# Design review: a nanobody against prefoldin subunit 6

The target is prefoldin subunit 6 from Mamiellaceae.

Target sequence: MGSAFKSMQDKLAVESNDFQALQKDLNRSMSNRQQFVQQYNENDMVFKELEKLEEDANVFKLIGPVLIKQDLVEAKSNVGKRLEFITNETERLDKMVKSLENKQETKHREITELQKKVQALAAQQA

Starting nanobody, numbered sequentially rather than by an antibody scheme: QVQLVETGGGLVQAGGSLRLSCAASGRTSSIRFMAWFRQAPGTEREFVALISRGGNTYYADSVKGRFVISRDNDKNMAYLQMNSLKSEDTAIYYCGAVTKGFKSDGEIYIAFDYWGQGTQVTVSS

Predicted structure:
Amino acid sequence: MGSAFKSMQDKLAVESNDFQALQKDLNRSMSNRQQFVQQYNENDMVFKELEKLEEDANVFKLIGPVLIKQDLVEAKSNVGKRLEFITNETERLDKMVKSLENKQETKHREITELQKKVQALAAQQA
Amino acid sequence: QVQLVETGGGLVQAGGSLRLSCAASGRTSSIRFMAWFRQAPGTEREFVALISRGGNTYYADSVKGRFVISRDNDKNMAYLQMNSLKSEDTAIYYCGAVTKGFKSDGEIYIAFDYWGQGTQVTVSS
């Protein structure tokens, strides 16, 4: 086999590995995004229920064996800030997913072009 | 649609004991937590003890080791056994109930949506 054929096969292997790494990163980012969507839904429900409470309501937070008295205004603010953080993280992940999809599309085109060249070279040598 | 009625208050000497009872009626199957609070003149209502439907108990630091909360789910009753009473324990004791809990990120927010009328406990020196 010629040096050019071996070189193209080596490049194709590298690009294929890069494509698989991009797919792994994309899957991880999409999974993380879905977790934030679920967290948003849970926190939004808490926020709406806190909004329904009277100003003088006795609110507590139960964490394992510990009961902590909550100021209602502060509790609403903290949950609201959590919702804002989740929204920002979801937007960051949306941008990351788009970036990874673009990189993966570029790699796919590069792999497809290399595959055609390898096939053409192999057919000349058959 | 839950009603709460406290009984068992009264006058007791310091070092003595008293047992409070709270009877719940109405839609009692929705009660997730029952609790005791107290209020002395000129102060805000103060948490004393809380018990879950499953029997887990929580106490204010000021009463730990002296007070015992318990409940009878079949009779819809909660009890507060108060031992080694001090003059600082003088207050109106309120029974409270929680029918709603709001879970987020492994934390549970609870709000007391039902209260009794209260029962007076007076501890003389």
């Amino acid at each position: 086999m010629g040096s050019a054929f071996k070189s193209m096969q080596d490049k194709l292997a590298v690009e294929s590995n890069d494509f698989q790494a991009l797919q792994k990163d994309l899957n991880r980012s999409m999974s993380n995004r879905q977790q934030f969507v679920q967290q948003y839904n849970e926190n939004d429900m808490v926020f709406k229920e806190l909004e329904k409470l009277e100003e003088d309501a006795n609110v507590f937070k139960l964490i394992g064996p510990v009961l902590i008295k909550q100021d209602l205004v502060e509790a609403k603010s903290n949950v609201g800030k959590r919702l804002e953080f989740i929204t920002n993280e979801t937007e960051r992940l949306d941008k990351m997913v788009k970036s990874l999809e673009n990189k993966q599309e570029t790699k796919h085109r590069e792999i497809t072009e290399l595959q055609k060249k390898v096939q053409a070279l192999a057919a000349q040598q058959a | 649609q839950v009603q709460l009625v406290e009984t068992g208050g009264g006058l007791v000497q310091a070092g003595g004991s008293l047992r409070l009872s709270c009877a719940a009626s109405g839609r009692t199957s929705s009660i997730r937590f029952m609790a005791w609070f107290r209020q002395a003149p000129g102060t805000e209502r103060e948490f004393v003890a809380l018990i879950s439907r499953g029997g887990n108990t929580y106490y204010a630091d000021s009463v730990k080791g002296r007070f015992v909360i318990s409940r009878d789910n079949d009779k819809n009753m909660a009890y507060l056994q108060m031992n080694s009473l001090k003059s600082e324990d003088t207050a109106i004791y309120y029974c409270g109930a929680v029918t709603k809990g709001f879970k987020s990120d492994g934390e549970i927010y609870i709000a007391f949506d039902y209260w009794g009328q209260g029962t007076q406990v007076t501890v003389s020196s």

All structures and binding outcomes here are computational predictions, and none comes from an assay.

## 1. D105P + F112W

The binder bearing D105P + F112W is predicted to engage the target less tightly than the starting sequence does. In the original CDR3, Asp105 forms a salt bridge with target Arg82, while Phe112 rests on target Phe60 and makes a backbone hydrogen bond to target Asn58. The mutant yields no reliable pose, and neither swap can be singled out. The starting sequence remains the parent sequence, the best design so far.

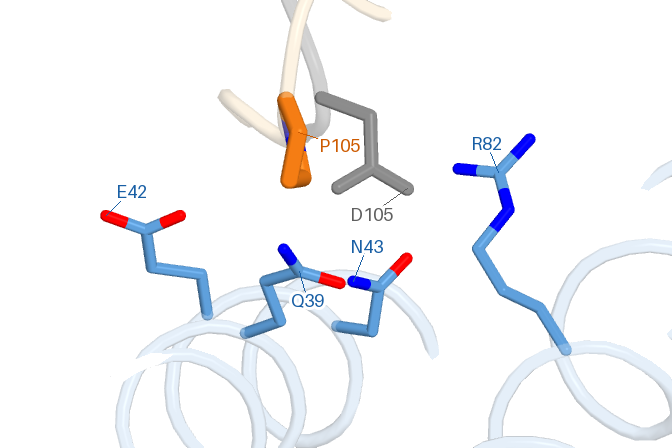
Binder swap D105P, with the old side chain in gray, the new one in orange, and target Gln39, Glu42, Asn43 and Arg82 in blue. Here and below, any dashes link polar atoms that lie close in one sampled model; only those that persist from model to model count as bonds in the text.

## 2. Y58F

For Y58F, the computed binding verdict is neutral. Either ring at this CDR2 position lies against target Leu62 and Pro65, which suggests that the tyrosine hydroxyl adds little. The parent sequence keeps Tyr58.

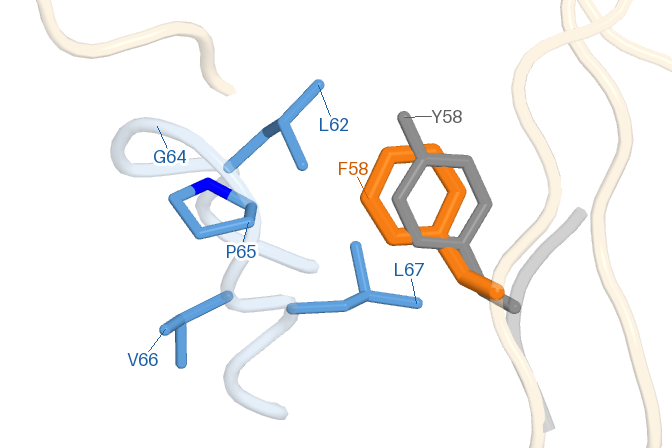
Binder swap Y58F beside target Leu62, Pro65 and Leu67.

## 3. F33H + A111D

The modelled grip of the F33H + A111D mutant loosens sharply. In the parent sequence, CDR1 Phe33 touches target Leu62, and CDR3 Ala111 touches target Leu53. Polar or charged groups may be costly to bury against these leucines, but the mutant cannot be placed with confidence, and the share of each swap is unknown. Both are dropped.

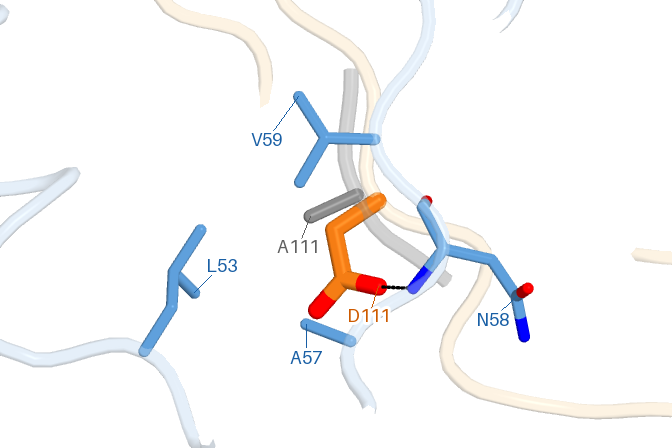
Binder swap A111D with target Leu53, Ala57, Asn58 and Val59.

## 4. N56S + Y109W

In silico, the affinity of the N56S + Y109W mutant improves over the parent sequence. CDR2 position 56 makes no lasting target contact before or after. In CDR3, Tyr109 lies against target Val46, Lys61 and Gln70; tryptophan keeps these and also reaches target Leu50, Val59, Ala75 and Val79. Nearby, binder Ile108 gains contact with target Leu62, while binder Phe102 leaves target Val46 and binder Glu107 loses its salt bridge to target Arg82.

The larger ring plausibly fills a hydrophobic pocket between the target's helices and strands, although Y109W is not tested alone. Both swaps enter the parent sequence.

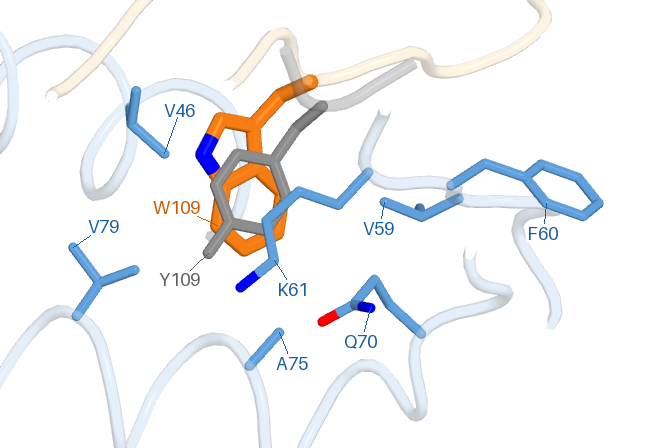
Binder swap Y109W among target Val46, Val59, Lys61, Gln70, Ala75 and Val79.

## 5. Y58A + K103R

Y58A + K103R probably impairs binding, according to the prediction. Alanine at binder position 58 still meets target Pro65 but no longer reaches target Leu62, which also loses contact with binder Ile108. CDR3 position 103 only grazes target Glu42, as lysine or arginine. The missing ring is the likelier cause, though the pairing leaves that unproven. Neither swap is kept.

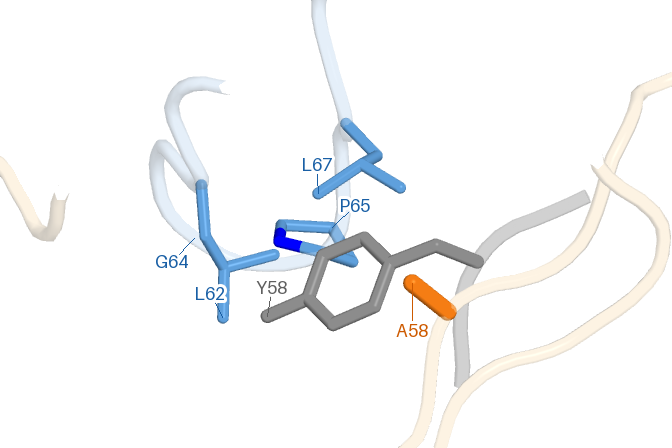
Binder swap Y58A near target Leu62, Gly64, Pro65 and Leu67.

## 6. F33L + F102Y

The binder bearing F33L + F102Y is expected to hold the target less tightly than the parent sequence does. Binder Leu33 loses the phenylalanine's light touch on target Leu62. In CDR3, Tyr102 stays against target Met45 and Glu49 and adds a hydrogen bond to the glutamate. That bond may not repay the cost of taking polar groups out of water, or the loss may lie in CDR1. The parent sequence stands.

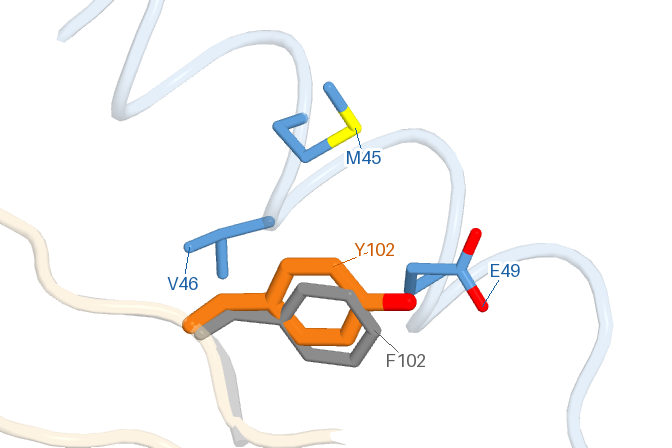
Binder swap F102Y alongside target Met45, Val46 and Glu49.

## 7. S104T

The predicted grip of the S104T mutant neither tightens nor loosens. CDR3 Ser104 hydrogen-bonds to target Asn43, whereas threonine nestles against target Glu42, Asn43 and Val46. Binder Asp105 also loses its hydrogen bond to that asparagine. Added packing seems to offset the lost polar contacts, and Ser104 stays.

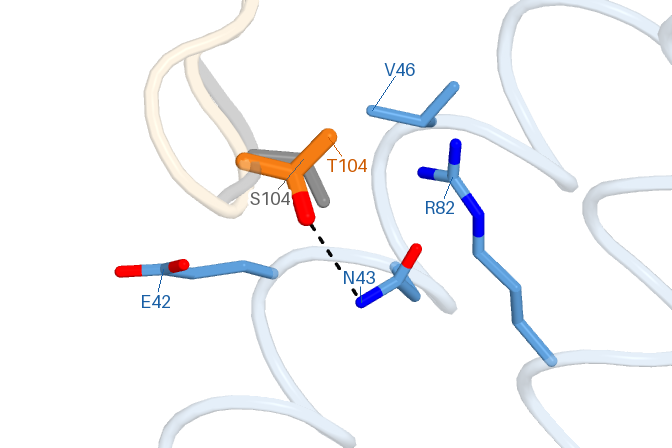
Binder swap S104T with target Glu42, Asn43, Val46 and Arg82.

## 8. F33V + W109Q

The computed affinity of the F33V + W109Q mutant falls far below that of the parent sequence. No dependable pose emerges. Binder Phe33 only brushes target Leu62 beforehand, whereas Trp109 sits among target Val46, Leu50, Val59, Ala75 and Val79. A smaller, polar glutamine would fill that pocket poorly, making it the main suspect, though F33V may contribute. Both swaps are discarded.

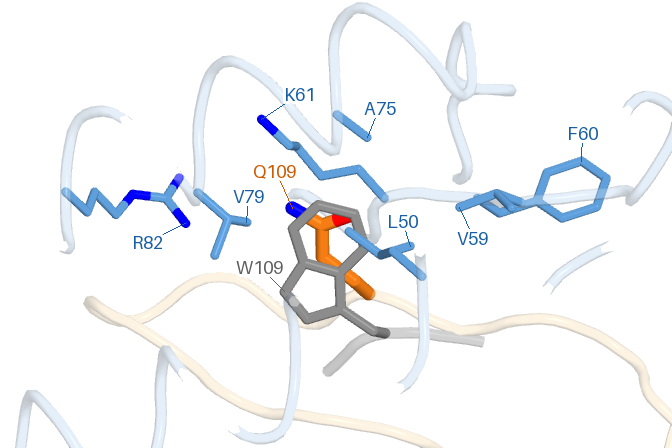
Binder swap W109Q amid target Leu50, Val59, Lys61, Ala75 and Val79.

## 9. K103L + A111P

K103L + A111P is predicted to impair binding severely. In the parent sequence, Lys103 hardly reaches target Glu42, and Ala111 leans on target Leu53; the mutant's contacts are too uncertain to read. Binder position 111 lies in a stretch whose backbone pairs with the target's, so proline, which is rigid and lacks an amide hydrogen, may distort that pairing. The swaps are not separated, and neither is carried forward.

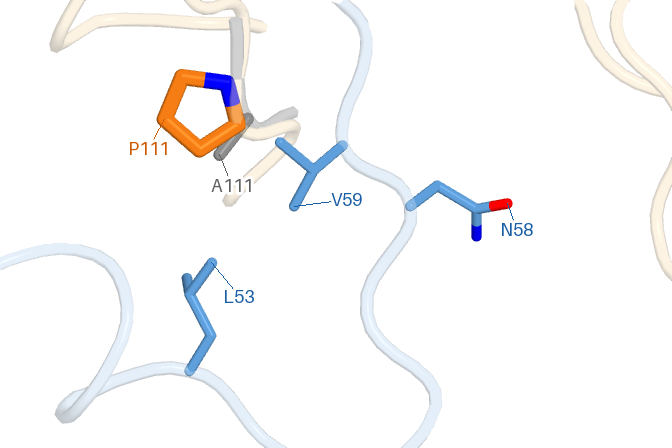
Binder swap A111P next to target Leu53, Asn58 and Val59.

## 10. F102H

Looking at F102H, the modelled binding verdict is unfavorable. Binder Phe102 covers target Met45 and Glu49, while histidine meets target Val46 and Glu49. Binder Lys100 also comes close to the like-charged target Lys52. A polar ring appears less suited to this largely nonpolar patch of helix, and repulsion may add to the cost. The parent sequence is unchanged.

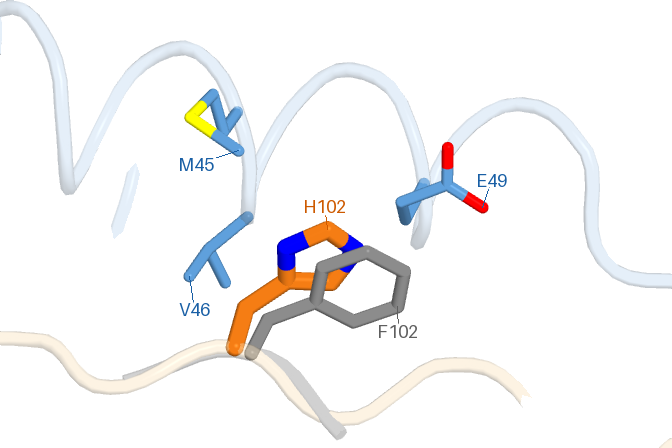
Binder swap F102H beside target Met45, Val46 and Glu49.

## 11. Y58E

The computed grip of the Y58E mutant loosens. Like alanine at this CDR2 position, glutamate retains target Pro65 but gives up target Leu62. A new contact between binder Ser104 and target Glu42 does not make up the difference. The pattern suggests that this hydrophobic surface prefers an aromatic cover, and Tyr58 is retained.

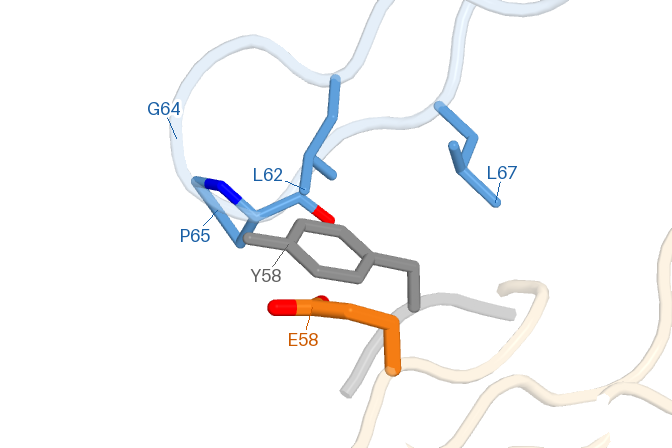
Binder swap Y58E with target Leu62, Gly64, Pro65 and Leu67.

## 12. A111V

In silico, the A111V mutant gains affinity over the parent sequence. Valine keeps the contact with target Leu53 and extends to target Val59. Its branched, nonpolar side chain also favors an extended backbone, so it may suit both the surface and the shape of CDR3.

Elsewhere, binder Ser104 trades its hydrogen bond to target Asn43 for contact with target Glu42. Binder Trp109 leaves target Gln70, and binder Phe112 loses its backbone bond to target Asn58. Despite these losses, A111V joins the parent sequence.

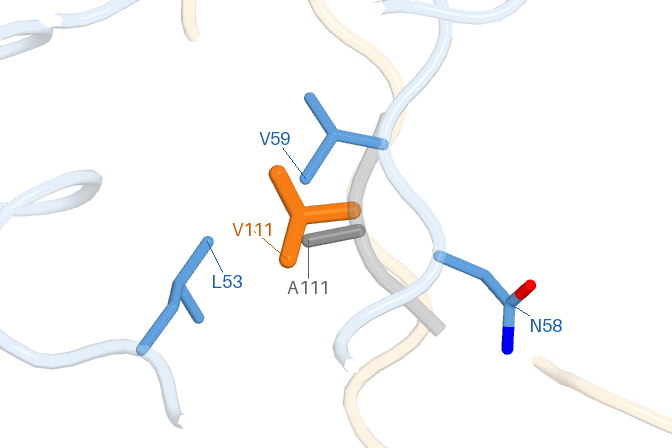
Binder swap A111V near target Leu53, Asn58 and Val59.

## 13. L50R

The binder bearing L50R is predicted to engage the target far less tightly than the parent sequence does. CDR2 Leu50 sits against target Leu67; arginine instead lies on target Pro65 and hydrogen-bonds to its backbone. Binder Phe33, Phe37 and Phe47 lose contact with target Leu62, Asn58 and Phe60, respectively.

There are gains too, as binder Tyr58 touches target Val66 and CDR3 recovers polar links to target Asn43 and Arg82. The long, charged side chain seems to disrupt a hydrophobic face that matters more. The swap is dropped.

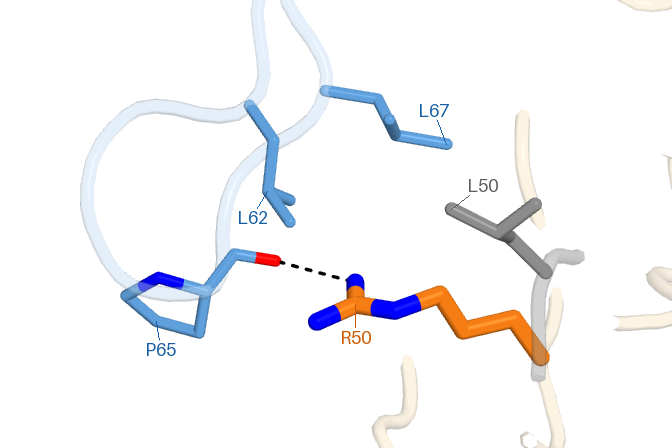
Binder swap L50R alongside target Leu62, Pro65 and Leu67.

## 14. F102L

For F102L, the predicted binding verdict is favorable. Leucine keeps target Met45 and Glu49 and adds target Val46. Binder Lys100 now also rests on target Glu49, and binder Tyr58 on target Leu67. A flexible aliphatic side chain may fit this helix better than a flat ring, without the polarity of histidine or tyrosine. F102L enters the parent sequence.

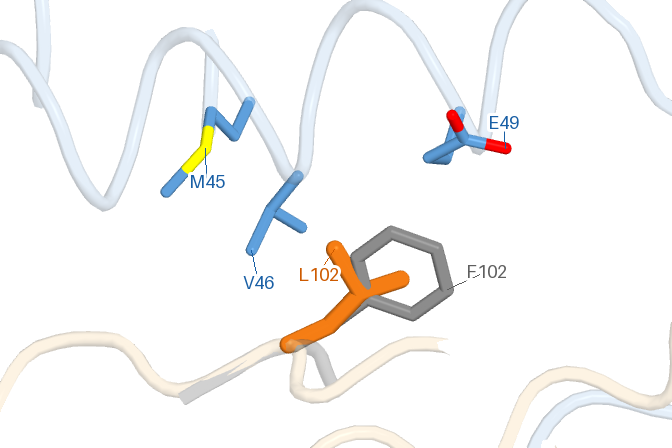
Binder swap F102L with target Met45, Val46 and Glu49.

## 15. D105V

D105V probably makes no difference to binding, as modelled. Binder Asp105 has a hydrogen bond to target Asn43 and a salt bridge to target Arg82; valine exchanges both for contact with target Gln39. Binder Ser104 shifts from packing to a hydrogen bond with target Asn43, and binder Glu107 takes over the salt bridge. These neighbors seem to compensate, and Asp105 stays.

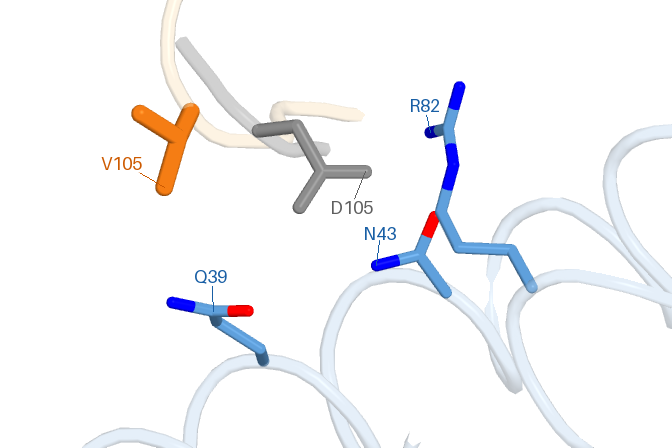
Binder swap D105V beside target Gln39, Asn43 and Arg82.

## 16. K103S

The binder bearing K103S is expected to engage the target about as tightly as the parent sequence does. Lysine skims target Glu42, and serine is similarly marginal against target Glu42 and Val46. Binder Ser104 loses its contact with that glutamate. Position 103 appears peripheral to the interface, and the lysine is kept.

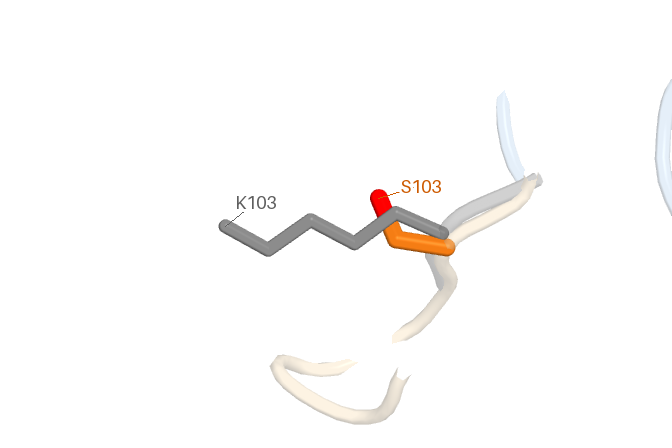
Binder swap K103S, with no target residue near enough to be drawn.

## 17. I110S

The modelled grip of the I110S mutant loosens greatly. CDR3 Ile110 holds target Phe60 through both side-chain packing and a backbone hydrogen bond. Serine could in principle make the same backbone bond, so the lost hydrophobic bulk is the likely cause, although there is no trustworthy pose to confirm it. The parent sequence retains Ile110.

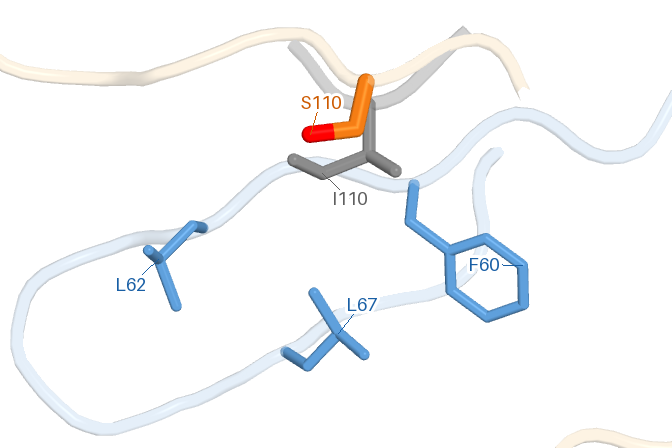
Binder swap I110S near target Phe60, Leu62 and Leu67.

## 18. Y58W + K100R

In silico, the affinity of the Y58W + K100R mutant is on par with the parent sequence. Binder Trp58 covers target Leu62 and Leu67 as tyrosine does, adding a hydrogen bond to the backbone of target Pro65. In CDR3, Arg100 reproduces the lysine's salt bridge to target Glu49 and its closeness to target Lys52. Both swaps largely preserve the existing chemistry, and neither is adopted.

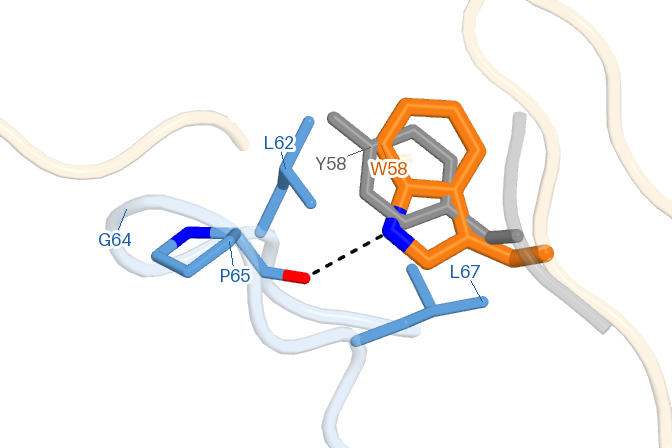
Binder swap Y58W with target Leu62, Gly64, Pro65 and Leu67.

## The resulting design

The best design overall carries N56S + F102L + Y109W + A111V. Its predicted binding is far better than that of the starting sequence, and its interface is modelled with confidence.

Final sequence: QVQLVETGGGLVQAGGSLRLSCAASGRTSSIRFMAWFRQAPGTEREFVALISRGGSTYYADSVKGRFVISRDNDKNMAYLQMNSLKSEDTAIYYCGAVTKGLKSDGEIWIVFDYWGQGTQVTVSS

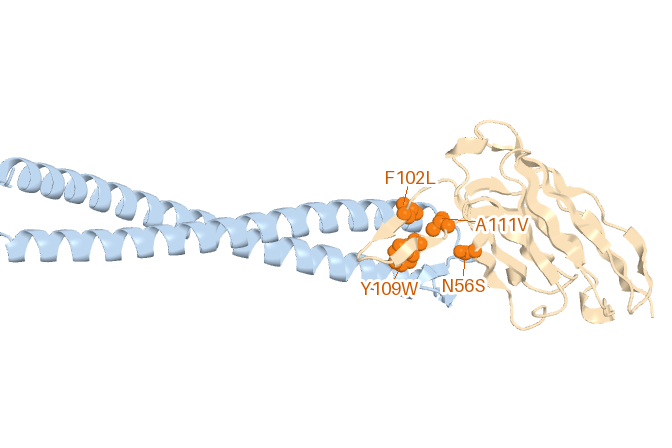
The whole final complex, with the target in pale blue, the binder in pale orange, and side chains that differ from the start as orange spheres.

## What this target wants from a binder

The predictions favor a CDR3 that runs along the target's strand, with binder Ile108 and Ile110 pairing backbone to backbone with target Leu62 and Phe60 and packing against them. Hydrophobic bulk at binder position 110 appears especially important. Around that pairing, the models prefer valine at 111 against target Leu53 and leucine at 102 against the target helix at Met45, Val46 and Glu49. Tryptophan at 109 seems to suit the pocket between helices and strands, though that evidence comes from paired swaps.

The predictions also favor a nonpolar face over target Phe60, Leu62 and Leu67. The binder supplies it with Phe33, framework Phe37 and Phe47, Leu50, Phe112 and an aromatic residue at 58, where the choice of ring seems to matter little. Binder positions 103 to 105 each tolerate a swap without predicted gain, and position 100 appears to accept either lysine or arginine opposite target Glu49.

The models disfavor charge at binder positions 50 and 58 and polar replacements at 102 and 110. Paired swaps also argue for caution with glutamine at 109, aspartate or proline at 111, and replacing Phe33. Across these mutants, closer hydrophobic fit is a better guide to predicted affinity than an added hydrogen bond or salt bridge.